How can a small protein grip a mostly oily patch of helices while also satisfying the charged groups at its rim? That is the problem posed by this site on an HTH hxlR-type domain-containing protein from Actinomycetes. All structures and binding outcomes here are computed estimates, and none has been measured.

Target sequence: MEVISGKWKVVILWALSQQHRRFGELKRAIPDVSEKVLIQHLRELEADGIVHREIFDVTPMRVEYSLTPPGVALNEALKPLGAWGREHLPTQV

Starting minibinder, 86 residues: SKESLKKLKDELKDVLKKFVKKFVKILEKFPNKEEKKRILKLFFEVLMVFLERVKEALNGGSDELEEIREEFEEIFEELEKKIDEQ

Here is the predicted structure of the unmutated complex.
């Protein structure tokens, strides 16, 4: 059980490391995740203090997701693992 | 070859040790125990996903990969205990 939920959370962190994103932008960046699963993981990441959800009082209303300072730090710590994998492991699909 | 694979596993151990060390410093920036524990859990989940990917890429891996996984599980349990002691 412990490893399955982490797959989508890692992909979400990567997508948000590139730029802040609205929900629809996240869904398009991660087309294989279901909408229900994406919402669930964003809520968990927000509760964990890794993702920030911002609501802009404009017309139409805009909701954006971004990494908190701890989320940025976690993503930076993960980069060497990704680099090692790209250098030493075969590319998947 | 076996020699090439052994070098990859040794390099993997070094990368993982550096990752854990950097992560411990990140945890020190969280003042709240419950936040630290949630971040530790997320970090552990991410690491397990990474190790599973390594295992798949190496065609099921070896006993050494399983020993690495168990070692880091023990490290994470120890880190959780230290957080509770704070």
């Amino acid at each position: 059980m412990e490893v399955i939920s982490g797959k989508w959370k890692v992909v979400i962190l990567w997508a948000l490391s590139q730029q802040h994103r609205r929900f629809g932008e996240l869904k398009r960046a991660i087309p294989d995740v279901s909408e229900k699963v994406l919402i669930q993981h964003l809520r968990e990441l927000e509760a964990d203090g890794i993702v920030h959800r911002e609501i802009f009082d404009v017309t139409p209303m805009r909701v954006e997701y971004s990494l908190t300072p701890p989320g940025v730090a976690l993503n930076e710590a993960l980069k060497p693992l990704g680099a090692w994998g790209r250098e030493h492991l075969p590319t998947q699909v | 070859s076996k020699e090439s694979l052994k070098k990859l596993k040794d390099e993997l151990k070094d990368v993982l040790k550096k990752f854990v060390k950097k992560f411990v410093k990140i945890l020190e920036k969280f003042p709240n125990k419950e936040e630290k524990k949630r971040i530790l859990k997320l970090f552990f989940e991410v690491l397990m996903v990474f190790l599973e990917r390594v295992k798949e890429a190496l065609n099921g891996g070896s006993d050494e990969l399983e020993e690495i996984r168990e070692e880091f599980e023990e490290i994470f349990e120890e880190l959780e205990k230290k957080i509770d002691e704070q």

Binder helix 1 lies along target L74, A77, L81 and W84. Binder helix 2 runs from target D48 past K9 and V10 to W84 and L89. Each candidate edits the template, meaning the best binder so far, beginning with the starting design.

## Candidate 1

Problem: Is predicted binding better after L12F/L16I/F23Y/R53S, or not?

Solution: It is worse. In helix 1, F12 and I16 still meet target W84 and L81, but Y23 loses target L74, perhaps because its hydroxyl suits that oily spot poorly. Binder position 53 stays unengaged, and binder E45 loses its hydrogen bond to target S5.

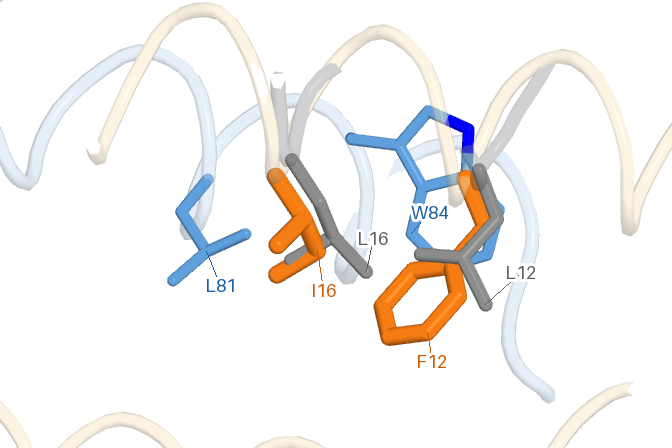
L12F and L16I near target L81 and W84, with old side chains gray, new ones orange and target residues blue. Only one of the repeated predictions is pictured each time, with dashes for its possible hydrogen bonds; the discussion ignores those that don't recur across predictions.

## Candidate 2

Problem: Would E45D/V49R/F50M/R53L, all in helix 2, be a step backward?

Solution: Yes, predicted binding worsens greatly, and no reliable complex emerges. In the template, E45 pairs with target K9, V49 touches target G6 and K7, and F50 covers target L81 and W84. Arginine near target K7 may be repelled, but no edit is isolated.

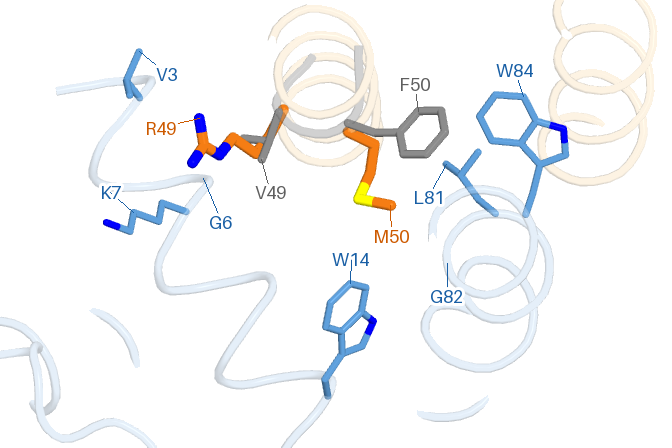
V49R and F50M near target G6, K7, L81 and W84.

## Candidate 3

Problem: If the binder carried F30I/E45Y/M48W/E56Y, would its predicted binding strengthen?

Solution: No, it would weaken sharply. The edits replace the loop ring resting on target P70 and the acid paired with target K9, and enlarge two unengaged helix 2 residues. The binder's placement becomes uncertain, leaving the cause open.

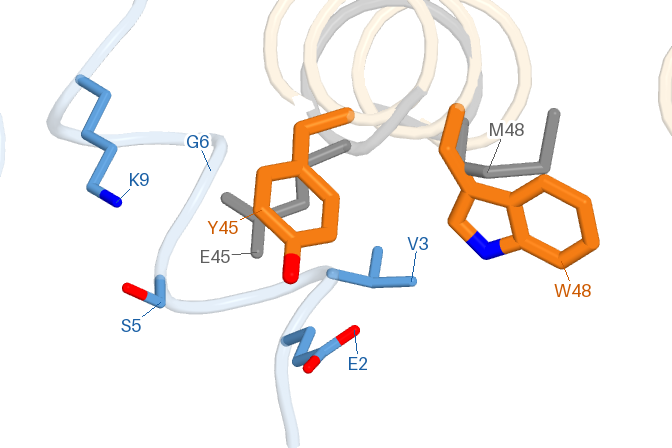
E45Y and M48W near target S5, G6 and K9.

## Candidate 4

Problem: After R38Y/V46W/R53H/E56Q, is the binder expected to attach better?

Solution: No, less well, with no trustworthy binding arrangement. Tyrosine cannot reproduce the salt bridge from binder R38 to target D48, and tryptophan may be too bulky where binder V46 meets target V10 and L78. The other two positions have no steady template contacts.

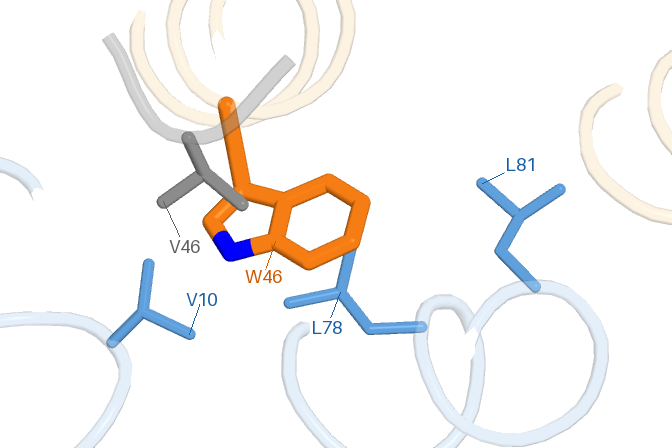
V46W near target V10, L78 and L81.

## Candidate 5

Problem: With L8E/F19Y/F50M/E56S, does the binder become less sticky toward the target?

Solution: Yes, far less in the prediction, and it cannot be placed reliably. Binder L8, F19 and F50 all lie against the target stretch from A77 to H88 in the template. A charge beside target W84 may be costly, as may losing the ring of binder F50.

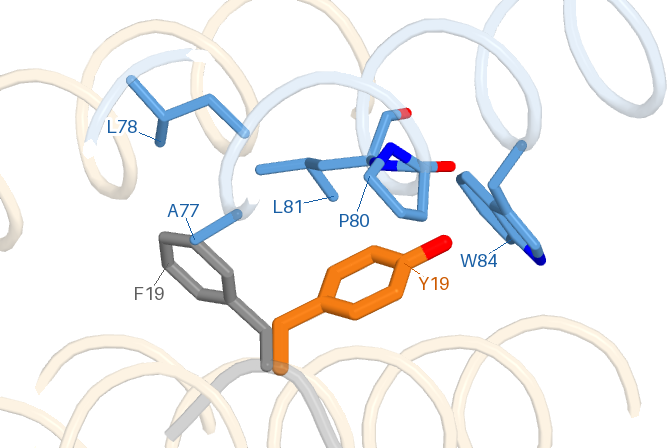
F19Y near target A77, L78 and L81.

## Candidate 6

Problem: Does L8H/I26F/R38Q improve complementarity at the interface?

Solution: No, computed binding is far worse, and the new contacts are uncertain. Binder L8 normally meets target W84 and H88, and binder I26 meets target A73 and L74. Phenylalanine might crowd the latter pair, while glutamine lacks the charge to match target D48.

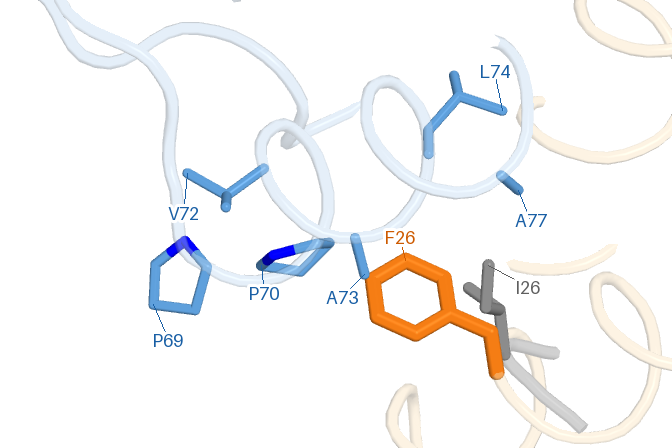
I26F near target P70, A73 and L74, with the variant laid onto the earlier design's pose.

## Candidate 7

Problem: Is modelled binding better after I26F/R38K/F50Y?

Solution: It is much worse, with no dependable pose to explain why. Lysine keeps the charge facing target D48 but loses arginine's hydrogen-bonding geometry, tyrosine adds a hydroxyl near target L81 and W84, and F26 again adds bulk. The starting design remains the template.

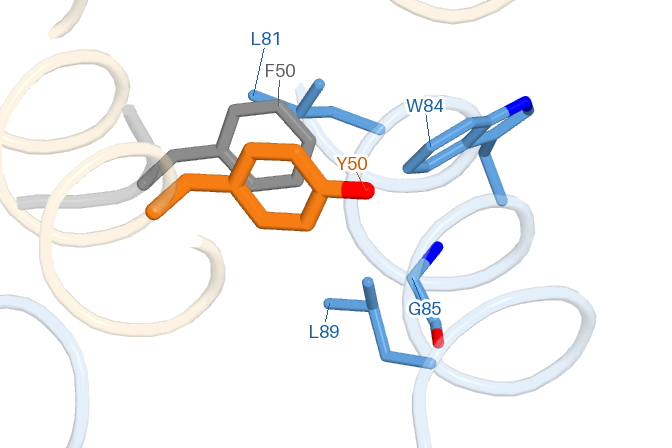
F50Y near target L81, W84 and L89.

## Candidate 8

Problem: Would E11S/F19M/V46F/F72M set the binder back?

Solution: No, it is a predicted step forward and becomes the template. In helix 2, F46 keeps valine's contacts with target V10 and L78 and adds K9, L13 and L74, suggesting that the ring fills spare hydrophobic space. Binder S11 hydrogen-bonds to target W84 as well as H88.

Meanwhile, binder M19 retains only target L81, M72 in helix 3 makes no steady target contact, and binder R38 loses its hydrogen bond to the backbone of target A47. Credit belongs to the combination.

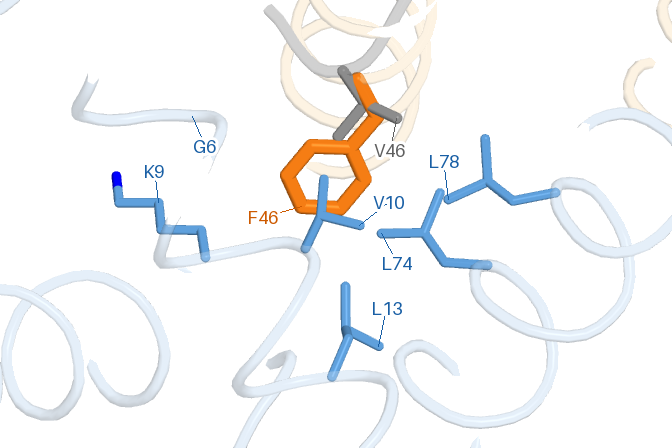
V46F among target K9, V10, L13, L74 and L78.

## Candidate 9

Problem: If the template carried K21D/K22S/F23V/I39F, would binding get stronger?

Solution: Yes, it is predicted to, and these edits carry forward. In helix 2, F39 lies against target A73 and L74, whereas isoleucine touches P70. In helix 1, V23 only grazes target A77, and D21 and S22 have no steady partner. Shrinking binder position 23 may make room for the new ring.

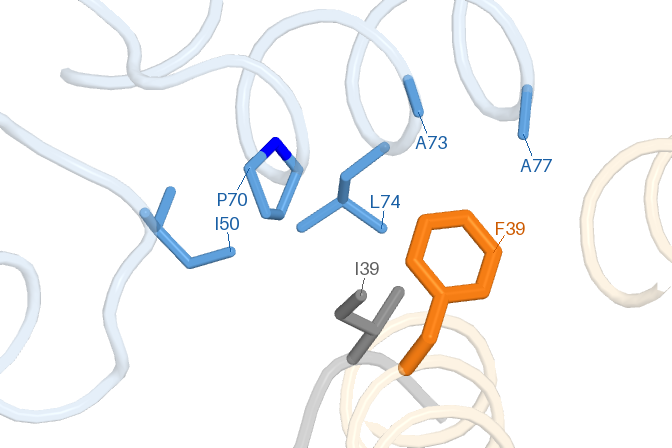
I39F near target P70, A73 and L74.

## Candidate 10

Problem: After L8H/M19H/L42F/R53M, does the modelled binder attach better than before?

Solution: No, it attaches less well. Both histidines gain hydrogen bonds to the target backbone, and F42 adds target L74. However, binder F43 and L47 lose target L78 and L81. The new polar bonds may not repay the lost packing and the cost of stripping water from histidine.

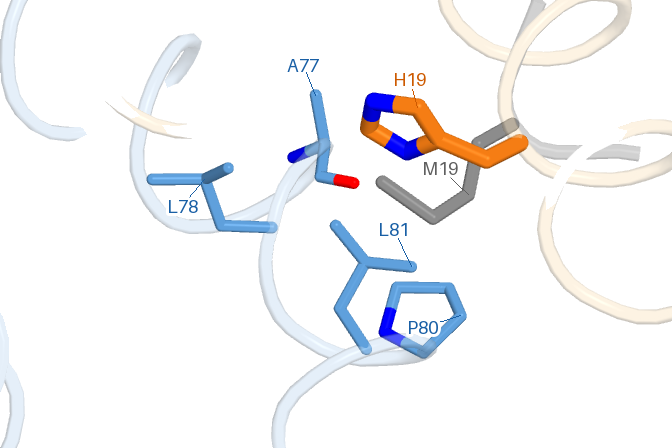
M19H near target A77, P80 and L81.

## Candidate 11

Problem: Does M19L/F39A make the binder less sticky?

Solution: Yes, predicted binding weakens. Binder A39 no longer reaches target A73 and L74, and L19 trades target P80 and L81 for A77. Removing the ring plausibly leaves a gap that small gains along helix 1 cannot offset, though either edit could contribute.

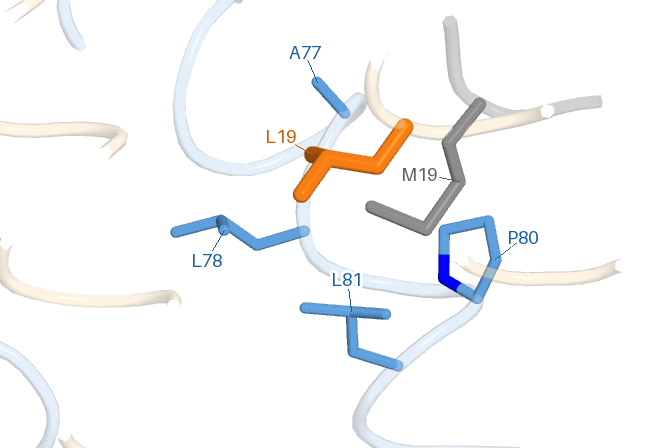
M19L near target A77, P80 and L81.

## Candidate 12

Problem: Does V49L/V54M improve the fit to the target?

Solution: No, computed binding is about unchanged, and the template stays. In helix 2, L49 keeps target G6 and swaps V10 for K9, while M54 meets target W84 and L89 just as valine does. The longer side chains seem merely to redistribute contact.

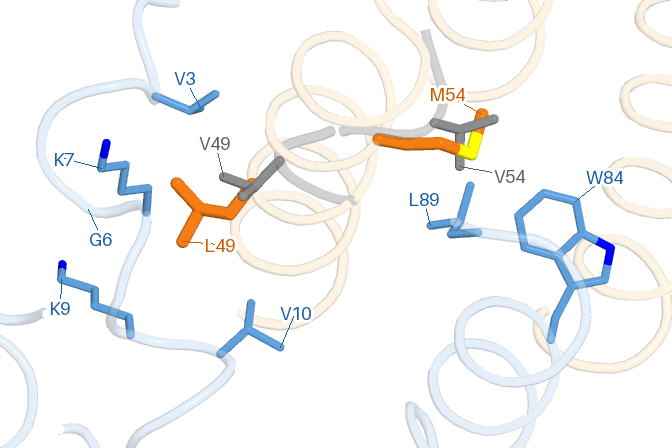
V49L and V54M near target G6, K9, W84 and L89.

## Candidate 13

Problem: Is predicted binding better after M19Y/F43A/V49D, or not?

Solution: Better, yes, and this is the new template. The binder shifts, and Y19 covers target A77, L78 and L81, partly taking over the surface that binder F43 vacates. Binder D49 gives up target G6 and V10 and only brushes K7.

Tyrosine at position 19 also appears in candidate 5, which fares poorly. Its value may depend on accompanying edits, such as the room opened by F43A.

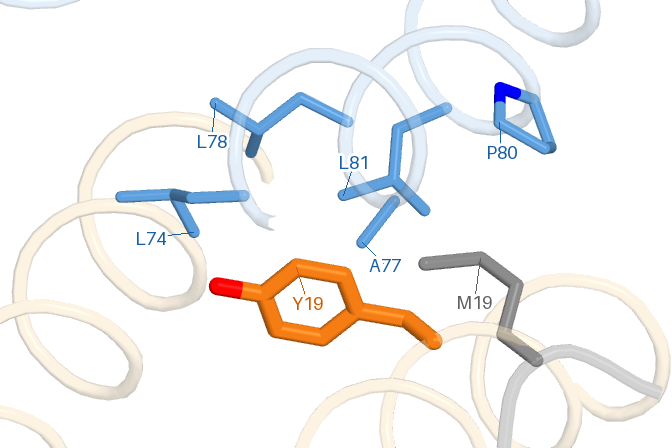
M19Y near target A77, L78 and L81.

## Candidate 14

Problem: Would D49Y/F50N/R53H be a step backward?

Solution: Yes, modelled binding worsens. Binder Y49 gains target K7 and V10, and H53 grazes target Q92, but N50 loses target W84 and binder Y19 loses target L81. A small polar amide is probably a poor substitute for a ring on this oily surface.

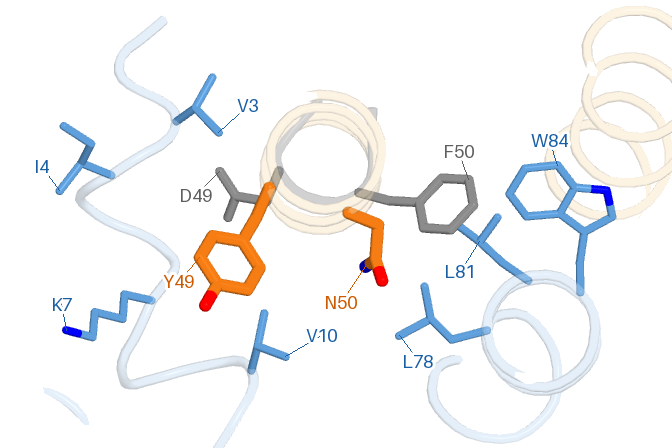
D49Y and F50N near target K7, V10, L81 and W84.

## Candidate 15

Problem: With L12Y/Y19I/F46K/F50I, would binding get stronger?

Solution: No, it is expected to weaken greatly, and no credible complex forms. The edits remove template rings that cover target V10, L13, L78, L81 and W84. Lysine would also bring a positive charge into a hydrophobic pocket beside target K9, a likely penalty.

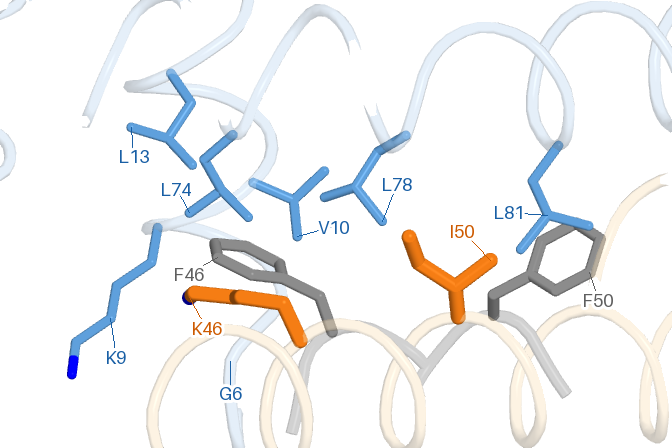
F46K and F50I near target K9, V10, L13, L78 and L81.

## Candidate 16

Problem: After E35K/E45S, is the binder predicted to attach better?

Solution: Yes, and both helix 2 edits join the template. Neither new residue steadily touches the target, and the outgoing E45 only skims target K9 by this stage. Binder R38, however, gains a salt bridge to target D48 and contact with A47. The benefit appears indirect, perhaps because a less negative helix suits that acidic rim.

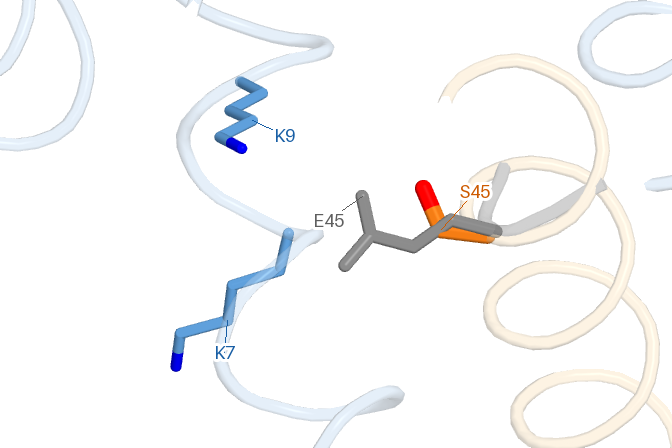
E45S near target K7 and K9.

## Candidate 17

Problem: With R38F/E52Q, does the binder lose stickiness?

Solution: Yes, a great deal in the prediction. Binder F38 touches target D48 but can form neither arginine's salt bridge to it nor its hydrogen bond to the backbone of target A47. Binder position 52 has no steady contact before or after, so losing arginine is the likelier cause.

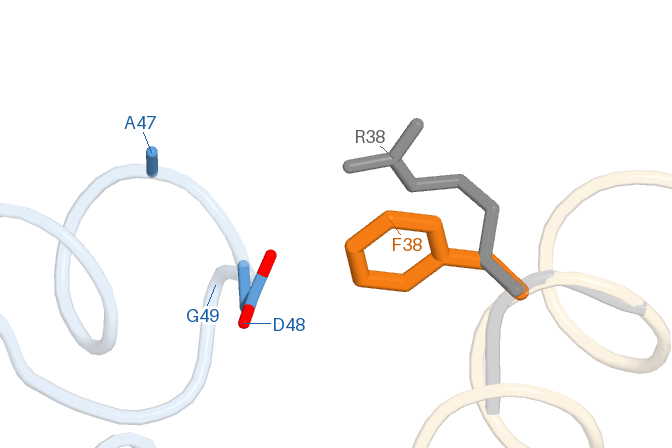
R38F near target A47 and D48, with the old binder laid onto the new pose.

## Candidate 18

Problem: Does L8Y/L12F/V15I improve complementarity along helix 1?

Solution: No, predicted binding stays about level, so the template is kept. All three positions still meet target W84, while I15 loses target P80, and binder V54 and L58 slip off target L89. Larger side chains seem tolerated here without adding grip.

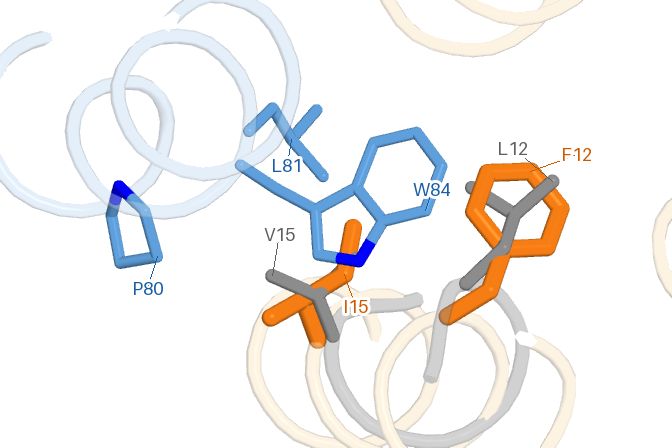
V15I and L12F near target P80, L81 and W84.

## Candidate 19

Problem: Is computed binding better after L12F/I26E/L42F/E56L?

Solution: It is far worse. Binder E26 loses target L74 and sets a charge against nonpolar P70 and A73, which is probably costly. Binder F42 leaves target I50 for K9, L45 and D48, and may share the blame. Binder F12 keeps target W84, and L56 just reaches target Q92.

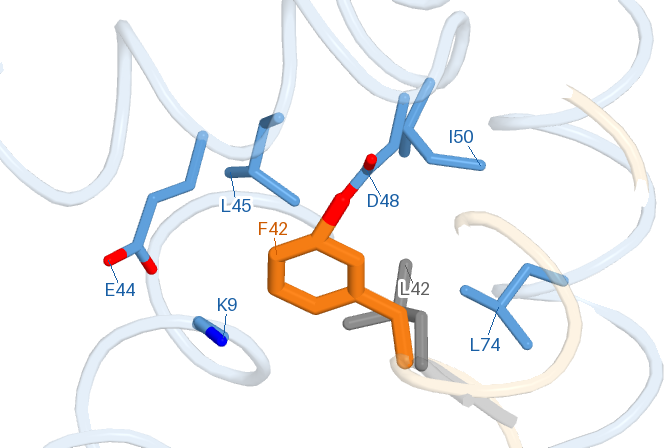
L42F near target K9, L45, D48 and I50.

## The resulting design

Candidate 16 is the best overall, with a confidently modelled interface and far better predicted binding than the start. It accumulates the edits of candidates 8, 9, 13 and 16.

Final sequence: SKESLKKLKDSLKDVLKKYVDSVVKILEKFPNKEKKKRFLKLAFSFLMDFLERVKEALNGGSDELEEIREEMEEIFEELEKKIDEQ

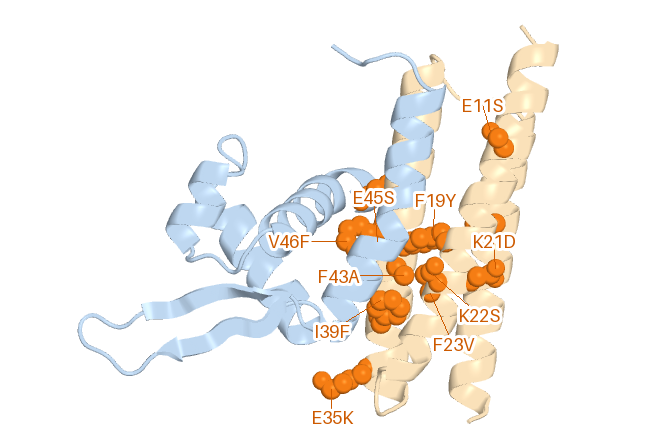
The whole final complex, with the target pale blue, the binder pale orange and side chains that differ from the start as orange spheres.

## What this target wants

The predictions favor an aromatic center on the binder: F46 against target V10, L13, L74 and L78; F50 on target L81 and W84; Y19 on target A77, L78 and L81; and F39 on target I50 and L74. The rings at binder positions 39 and 19 arrive together with smaller residues at 23 and 43, suggesting that bulk needs room made for it.

At the edges, they favor binder R38 paired with target D48, aliphatic I26 on target P70, A73 and L74, and hydrophobic binder residues at 8, 12, 15 and 54 around target W84, where binder S11 adds a hydrogen bond.

They disfavor candidates that replace binder R38 or F50, cut F39 down to alanine, or put charges at binder positions 8, 26 or 46. Because the edits come in groups, these preferences are inferences, and extra contacts alone do not guarantee better predicted binding.